How does a nanobody grip a surface that mixes greasy side chains, charges and backbone groups in need of hydrogen-bond partners? That is the problem posed by this NADP-dependent oxidoreductase domain-containing protein from Agaricomycetes incertae sedis, where the site spans a helix and neighboring strands. Structures and effects alike come from computed predictions, and none is measured.

Target: MPSRVPLLFGTATIGGAGHTAVRVSDTSSAQRLLDSYLNLGYKELDAARIYGDGTTEEALGKVSLRGGTVDTKILPMQPGDHSPAKLRATLDVSLKALHPHKIRILYLHAPDRSVPYIDTVRAINEFHKEGKFEEFGLSNYPAWDVVDIIHLCKENGFVQPTVYQG

Starting nanobody: QVQLQESGGGLVQAGGSLRLSCAVSGSLSSLDDIGWYRQAPGKQREFVASIMSDGRTAYRDSVKGRFTISRDNAKNTVYLQMNSLKPEDTAVYYCNAFSLFVGGRNRLKDYWGQGTQVTVSS

Predicted complex (target, then binder):
């Protein structure tokens, strides 16, 4: 058993006061909470576009990550949200909210089966080529969908998912 | 650490058969998917067939009905039976596998063999 498994700091409780799941809303309190994790040498913050009704990413943009990294996720709120145009729009909102921090892992948060997976992963590959994130991840996908997506990416030379969170 | 070793490639006349093997060092049961890709010179690598840990299989349309993938867990080996071979099946065939872990966050680990040449003469 490794003496240290890479730890994630879940950020869903950081955000704007009164928003979903938020317990820490002022910037200095958020910084102190994060520092207790980051100053131990851990690096990975786990976020999502939808956390804190969007306010989590904004709150993270206001703090220092002390050399840490942020991962984020795009949830399909309605059918079609994983289309190329909508993915781009949502990702650009996340990038603006997280500024000046970059996205390390971009997750598709859950499947949108109304959009052919090939269209979704082609768009993800374009965002990767544009430097908008470092690694591609999948969350809340059943195993057969993960297999399908990996084979689509391999066959087309697209960036493959390297992380799964379920 | 998983390593994949292909064997069974060679030269065969059109209409003939070959059986490719992919021997897995480590546990085959730790892999969620294992299968075959192929690449002809100057062409993109293409999916051929795969078999999941639950027995579910997938095939490229052009090989469906001619190729059969199977696994032998006792021998830690996956087979690709290739029947009714055509010149367009000529390629280097690569064993490929990956694993996922259920629950929490996991790195998806992708494994490739060195490849075995299949040449189908007319």
């Amino acid at each position: 058993m490794p003496s240290r498994v890479p730890l994630l700091f879940g950020t869903a409780t950081i955000g704007g006061a009164g928003h979903t799941a938020v317990r820490v809303s002022d910037t200095s309190s958020a910084q102190r909470l994060l520092d207790s994790y980051l100053n131990l040498g851990y690096k990975e913050l786990d976020a999502a576009r939808i956390y804190g009704d969007g306010t989590t990413e904004e709150a993270l943009g206001k703090v220092s990550l002390r050399g840490g990294t942020v991962d984020t996720k795009i949830l399909p709120m309605q059918p079609g949200d994983h289309s190329p145009a909508k993915l781009r729009a949502t990702l650009d909102v996340s990038l603006k909210a997280l500024h000046p921090h970059k996205i390390r892992i971009l997750y598709l948060h859950a499947p949108d089966r109304s959009v052919p997976y090939i269209d979704t992963v082609r768009a993800i590959n374009e965002f990767h080529k544009e430097g908008k994130f470092e690694e591609f991840g999948l969350s809340n996908y059943p195993a057969w969908d993960v297999v399908d997506i990996i084979h689509l990416c391999k066959e087309n030379g697209f960036v493959q998912p390297t992380v799964y969170q379920g | 650490q998983v390593q994949l070793q292909e064997s069974g490639g060679g030269l065969v006349q059109a209409g003939g058969s070959l059986r490719l093997s992919c021997a897995v060092s480590g546990s085959l049961s730790s892999l969620d998917d294992i299968g075959w890709y192929r690449q002809a010179p100057g062409k993109q690598r293409e999916f051929v067939a795969s078999i999941m840990s639950d027995g579910r299989t997938a095939y490229r349309d052009s090989v469906k009905g001619r190729f059969t993938i199977s696994r032998d867990n006792a021998k830690n080996t996956v087979y690709l039976q290739m029947n009714s071979l055509k010149p367009e099946d000529t390629a280097v065939y690569y064993c490929n596998a990956f694993s996922l872990f259920v629950g929490g966050r996991n790195r998806l680990k992708d494994y490739w063999g060195q490849g075995t040449q299949v040449t189908v003469s007319s």

Numbering is sequential along each chain, rather than by an antibody scheme. Every change is made in the binder, and each design is compared with the parent, meaning the best design so far.

Q: Is G104→W worth synthesizing for tighter binding?

A: No, it is predicted to bind far worse. This CDR3 glycine makes a backbone hydrogen bond with target G166, and with tryptophan the binder cannot be placed reliably. A bulky ring may be incompatible with so close a backbone approach.

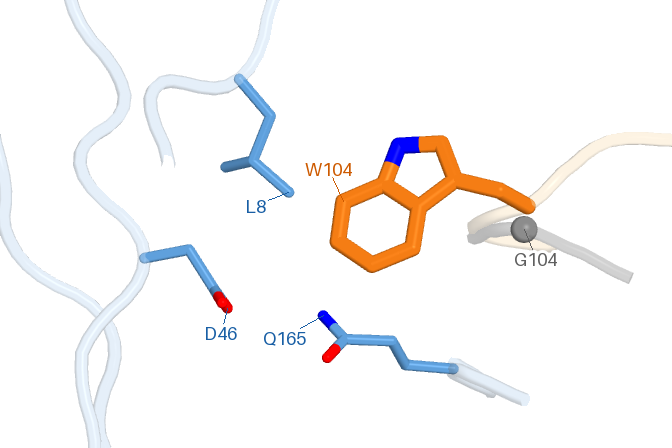
G104→W near target L8, D46 and Q165, with the old side chain in gray, the new one in orange and target residues in blue. Each close-up shows one of several predicted models, with close polar atoms joined by dashes; some don't hold up in repeat predictions, and the text doesn't count them.

Q: Is the effect of N106→F/L108→M on affinity positive, negative or null?

A: Strongly negative, in prediction. Both CDR3 residues pair backbone to backbone with the target, N106 with Y164 and L108 with T162, and the leucine also lies against target P161 through Y164. No dependable complex emerges, and either change could be disturbing this strand-like pairing.

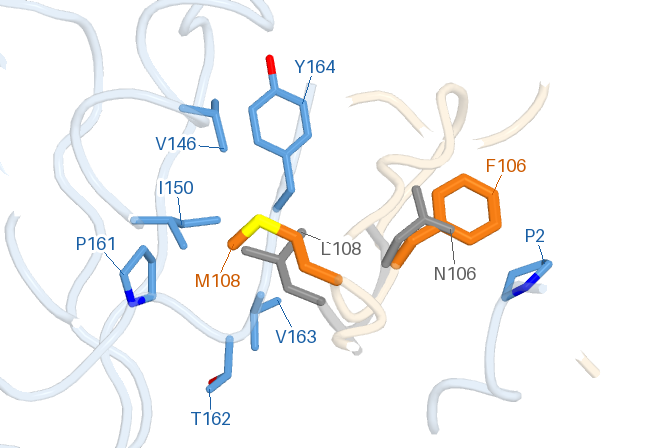
N106→F/L108→M beside target I150 and P161 through Y164.

Q: Does N106→V/L108→I damage the interface?

A: No, binding is expected to hold about level, and the parent stays. Both backbone bonds survive, plausibly because beta-branched residues suit an extended strand. Isoleucine also reaches target I150. Elsewhere, binder R105 gains a hydrogen bond to target Y107 while binder L100 loses target A143, so gains and losses may cancel.

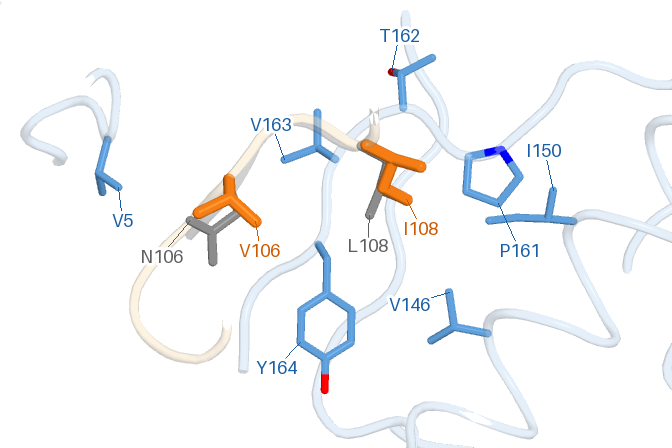
N106→V/L108→I beside target V5, I150 and P161 through Y164.

Q: True or false: R56→K/F98→W strengthens binding.

A: False; predicted binding is much weaker, with no settled binding mode. In the parent, CDR2's R56 rests against target W144, and CDR3's F98 covers target V147 and I150. Lysine lacks arginine's flat stacking group and tryptophan may crowd the helix, but the two effects cannot be separated.

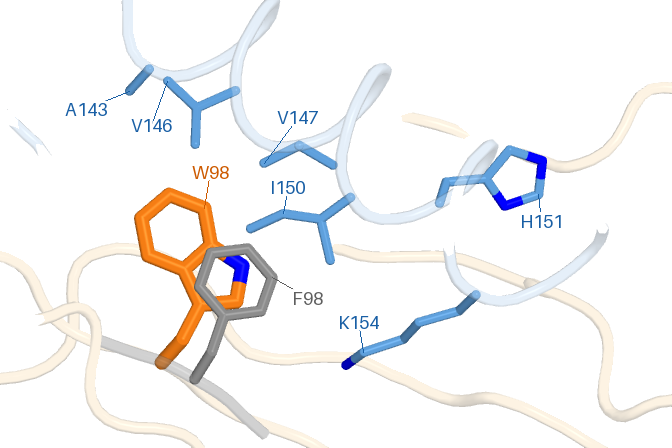
F98→W against target V147, I150 and H151.

Q: Does R105→L/L108→S merit making?

A: No, it is modelled to bind far worse, and its placement is uncertain. Binder R105 forms salt bridges with target E44 and D71, which leucine cannot make. Serine at 108 gives up most of the nonpolar surface facing target P161 through Y164. Either loss could matter.

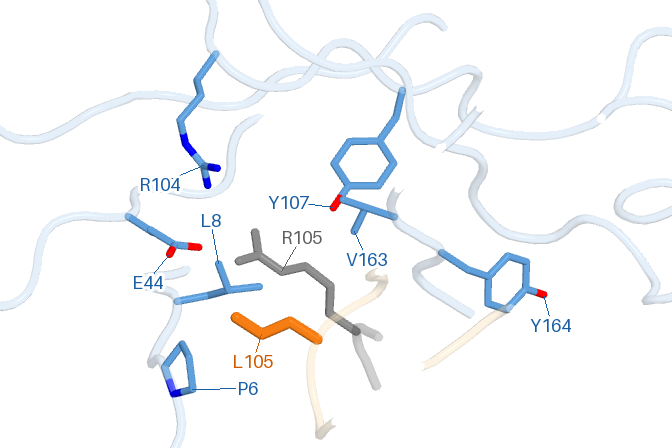
R105→L, laid onto the earlier design's pose, near target L8, E44 and R104.

Q: Which way does R107→W/L108→Q move affinity?

A: Sharply down, by prediction. Binder R107 lies along target V163 and pairs with target E135, although target R104 puts a like charge nearby. Tryptophan forfeits the salt bridge, while glutamine brings a polar amide into leucine's greasy seat. Together they leave no trustworthy arrangement.

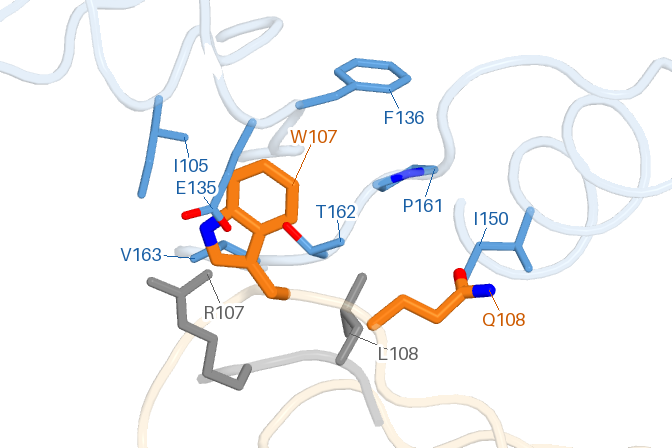
R107→W/L108→Q, laid onto the earlier design's pose, near target E135, I150 and V163.

Q: Does I34→V/L108→I harm the interface?

A: No, it is predicted to benefit binding, and this design becomes the parent. Isoleucine keeps leucine's contacts and adds target I150. Position 34 in CDR1 makes no lasting target contact with either residue, so any effect there is presumably indirect. Since L108→I brought no net gain alongside N106→V, it cannot take sole credit.

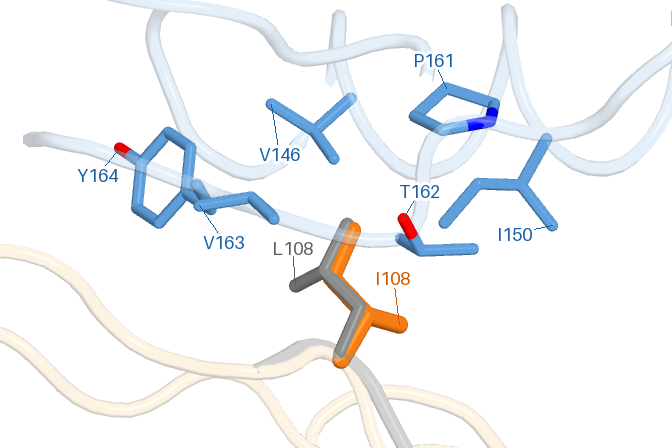
L108→I among target V146, I150 and P161 through Y164.

Q: True or false: D33→E tightens binding.

A: False; modelled binding is far weaker. This CDR1 aspartate touches target V147 and hydrogen-bonds to target H151. Glutamate keeps the charge, yet the complex becomes uncertain, suggesting that the side chain's length matters here.

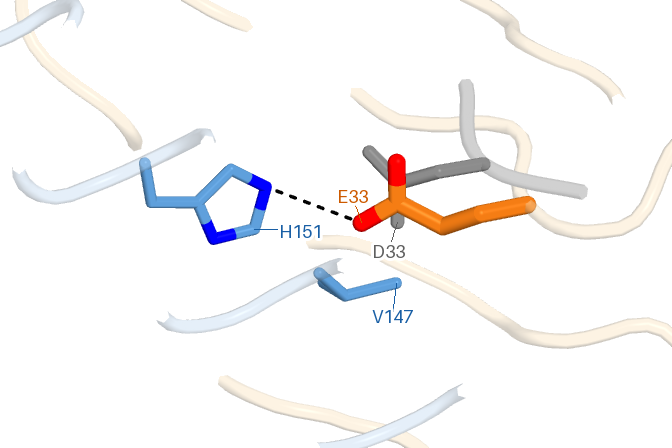
D33→E beside target V147 and H151.

Q: Is R107→I/I108→L worth making?

A: No, it is expected to bind far worse, with no reliable docking. Leucine at 108 worked in the starting design, so suspicion falls mainly on position 107. Isoleucine there, like tryptophan earlier, cannot form the salt bridge to target E135.

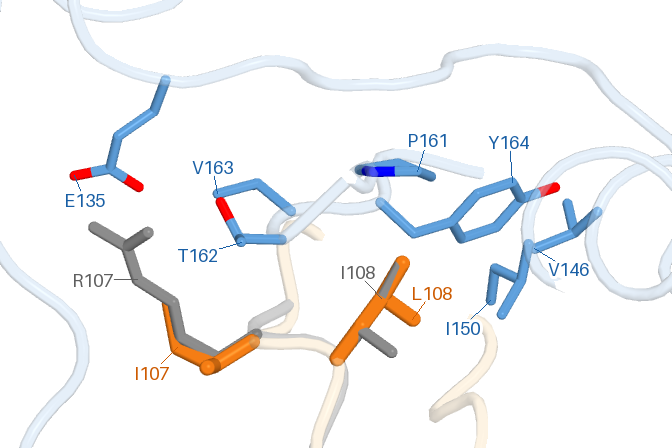
R107→I/I108→L near target E135, I150 and V163.

Q: Is the effect of D33→E/L100→D positive, negative or null?

A: The computed effect is strongly negative, and the binder finds no definite position. L100 in CDR3 covers target A143 and V146, a nonpolar patch that should suit a carboxylate poorly. However, D33→E alone does comparable harm, so the cost of L100→D is unknown.

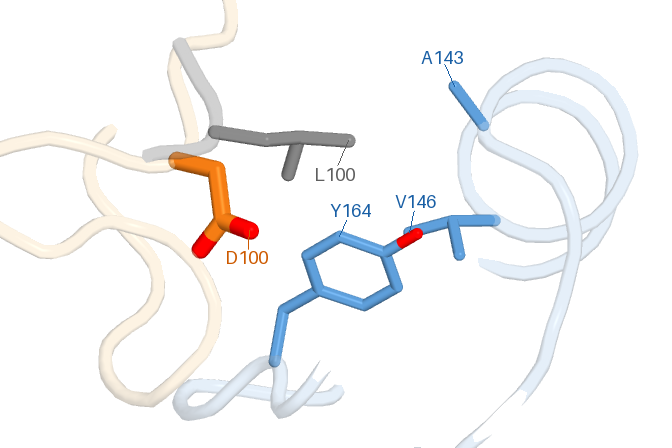
L100→D, laid onto the earlier design's pose, near target A143, V146 and Y164.

Q: Does S50→Q/K109→Q damage the interface?

A: Yes, binding is expected to suffer greatly, and no convincing complex forms. S50 in CDR2 only grazes target H151, and K109 in CDR3 has no consistent partner. These contacts explain little, though a longer side chain at 50 might crowd the histidine.

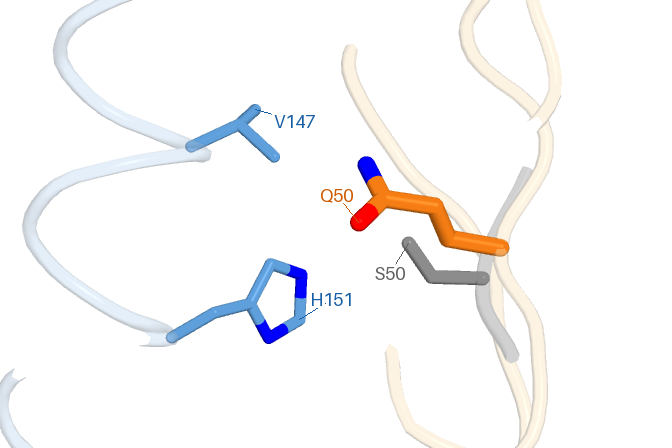
S50→Q near target V147 and H151.

Q: True or false: I108→Y/D110→W strengthens binding.

A: False; predicted binding falls steeply, and the geometry is left unresolved. Tyrosine may be too large for isoleucine's place between target I150 and the strand, while tryptophan removes binder D110's salt bridge to target K154. Either could be responsible.

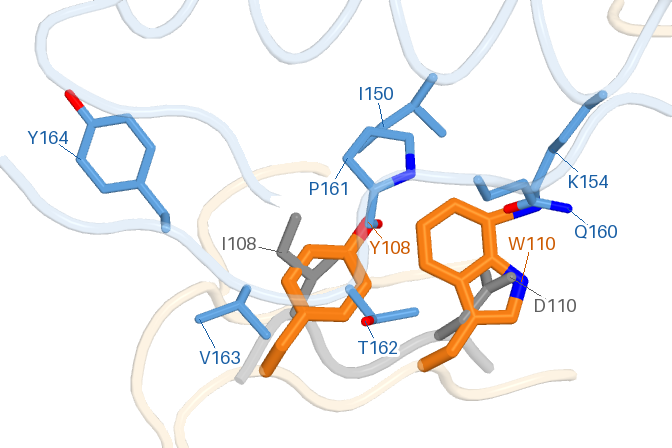
I108→Y/D110→W near target I150, K154 and Y164.

Q: Would D33→E/L100→M repay synthesis?

A: No, it is predicted to bind worse. Methionine keeps target A143 and V146 and reaches Y164, and glutamate still bonds to target H151. In the framework, binder F47 gains contact with target E155, but binder Y37 loses target H151 and binder R60 loses its salt bridge to E155. The drop is smaller than with D33→E alone, so methionine may partly offset a disturbance around the histidine.

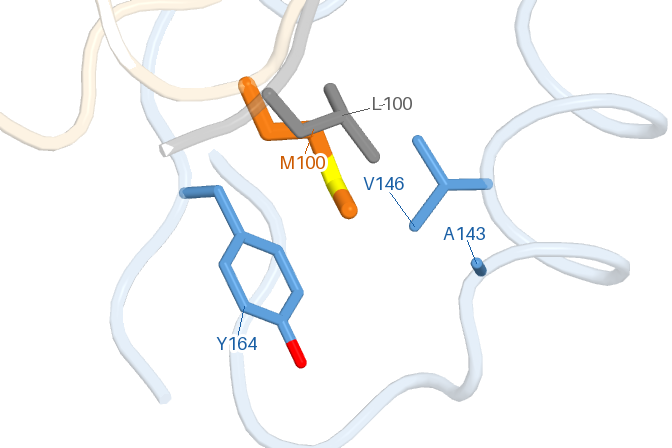
L100→M against target A143, V146 and Y164.

Q: What is the sign of the effect of V102→S/R105→N on affinity?

A: The predicted effect is positive, making this the new parent. Position 102 in CDR3 has no persistent target contact before or after. Binder R105 gives up target L8, V163 and the salt bridge to E44, and asparagine merely brushes target V5. The contacts do not explain the gain. Removing a positive charge near target R104 could help, as could replacing an exposed valine, but neither change is isolated.

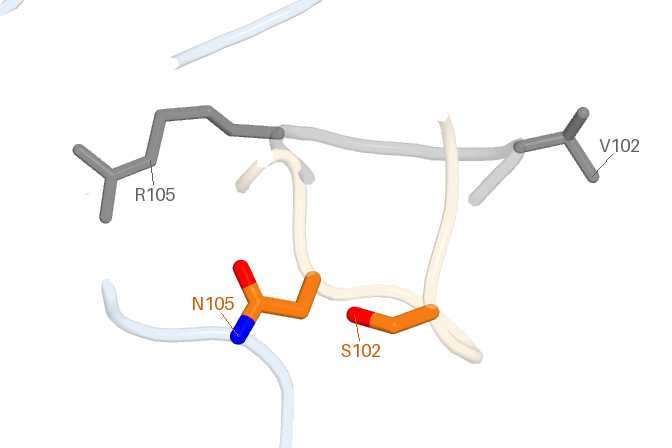
V102→S/R105→N, with the old binder laid onto the new pose and no target residue close enough to be drawn.

Q: Does M52→Q/D110→Y hurt the interface?

A: Yes, modelled binding suffers badly, with no credible placement. M52 in CDR2 spreads across target A143, W144 and V147, a greasy surface likely to prefer methionine to an amide. Tyrosine at 110 also sacrifices the salt bridge to target K154, so the blame cannot be assigned.

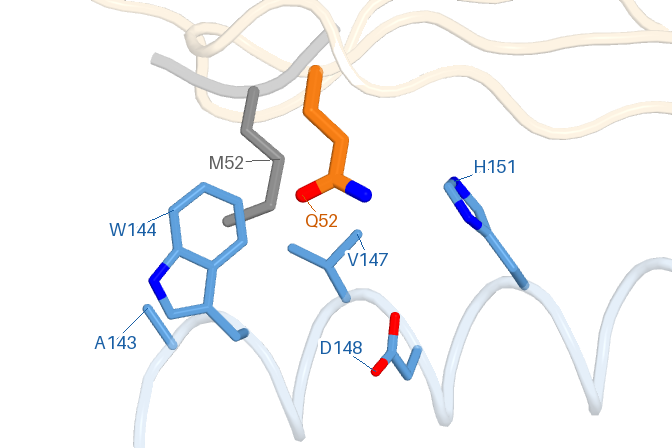
M52→Q near target A143, W144 and V147.

Q: True or false: F98→I strengthens binding.

A: True, predicted binding improves, and this design becomes the parent. Phenylalanine touches target V147, I150 and H151, whereas isoleucine keeps only I150. A compact side chain may fit the helix with less strain, which would also agree with the poor showing of the design carrying tryptophan here.

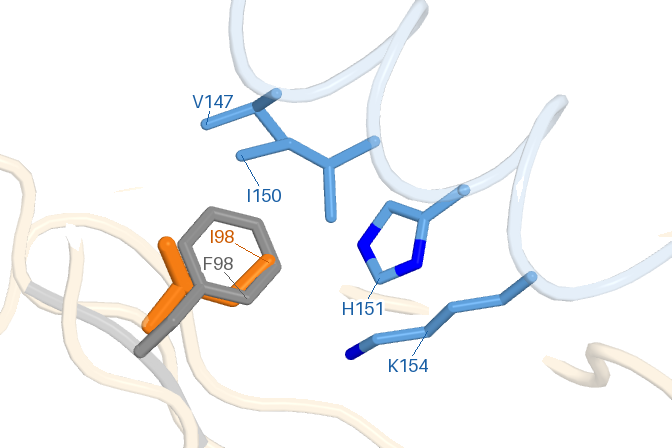
F98→I beside target V147, I150 and H151.

Q: Is G104→S/I108→V worth synthesizing?

A: No, it is expected to bind far worse. In this parent, binder G104 makes its backbone bond with target V5; serine loses it and only skims target V5 and P6. Valine at 108 keeps target T162 and V163 but loses I150, P161 and Y164. Both changes seem to loosen CDR3's grip.

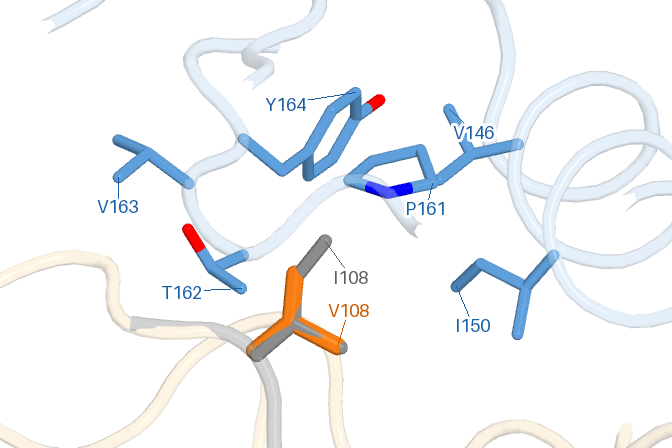
I108→V near target I150 and P161 through Y164.

Q: Is the effect of D33→V/N106→H positive, negative or null?

A: Strongly negative, by prediction. Valine still touches target V147 but cannot hydrogen-bond to target H151, and binder M52 loses V147. Histidine at 106 preserves the backbone bond to target Y164. The visible losses point toward position 33, though histidine may contribute.

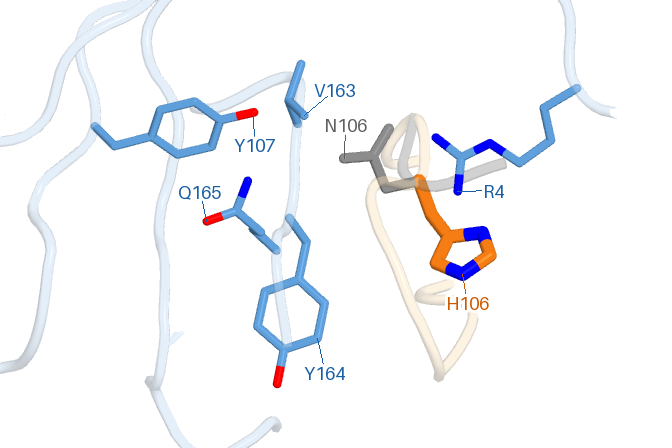
N106→H near target R4, Y107 and Y164.

The best design overall carries I34→V/F98→I/V102→S/R105→N/L108→I. It is predicted to bind far better than the starting nanobody, with a confidently modelled interface.

Final nanobody: QVQLQESGGGLVQAGGSLRLSCAVSGSLSSLDDVGWYRQAPGKQREFVASIMSDGRTAYRDSVKGRFTISRDNAKNTVYLQMNSLKPEDTAVYYCNAISLFSGGNNRIKDYWGQGTQVTVSS

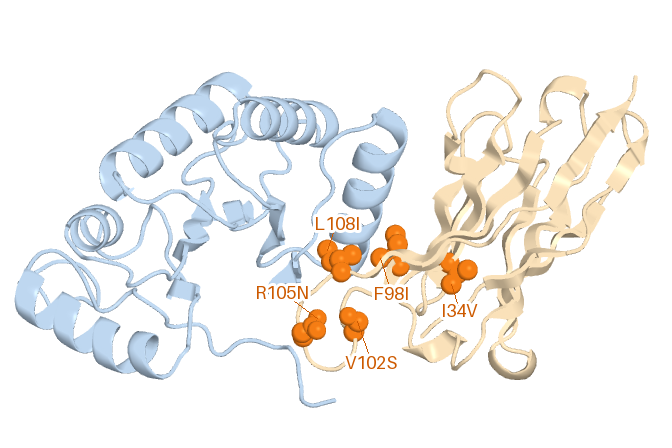
The whole final complex, with the target in pale blue, the binder in pale orange and side chains that differ from the start as orange spheres.

Along the target's strand, the predictions favor a CDR3 that pairs backbone to backbone through positions 106 and 108, with glycine kept at 104. Isoleucine at 108 spans the strand and target I150, and arginine at 107 meets target E135. Position 105 does not need its arginine.

Along the helix, they favor moderately sized nonpolar side chains: binder M52 over target W144 and V147, binder L100 over target A143 and V146, and binder I98 against target I150. Polar partners complete the fit, with binder D33 and Y37 at target H151, binder N96 and D110 at target K154, and binder R60 at target E155.

The predictions disfavor lengthening D33 or enlarging G104. They also argue against large aromatics at 98, 108 or 110, polar residues on the greasy patches, and losing the salt bridges at 107 and 110, although most of these warnings rest on paired changes.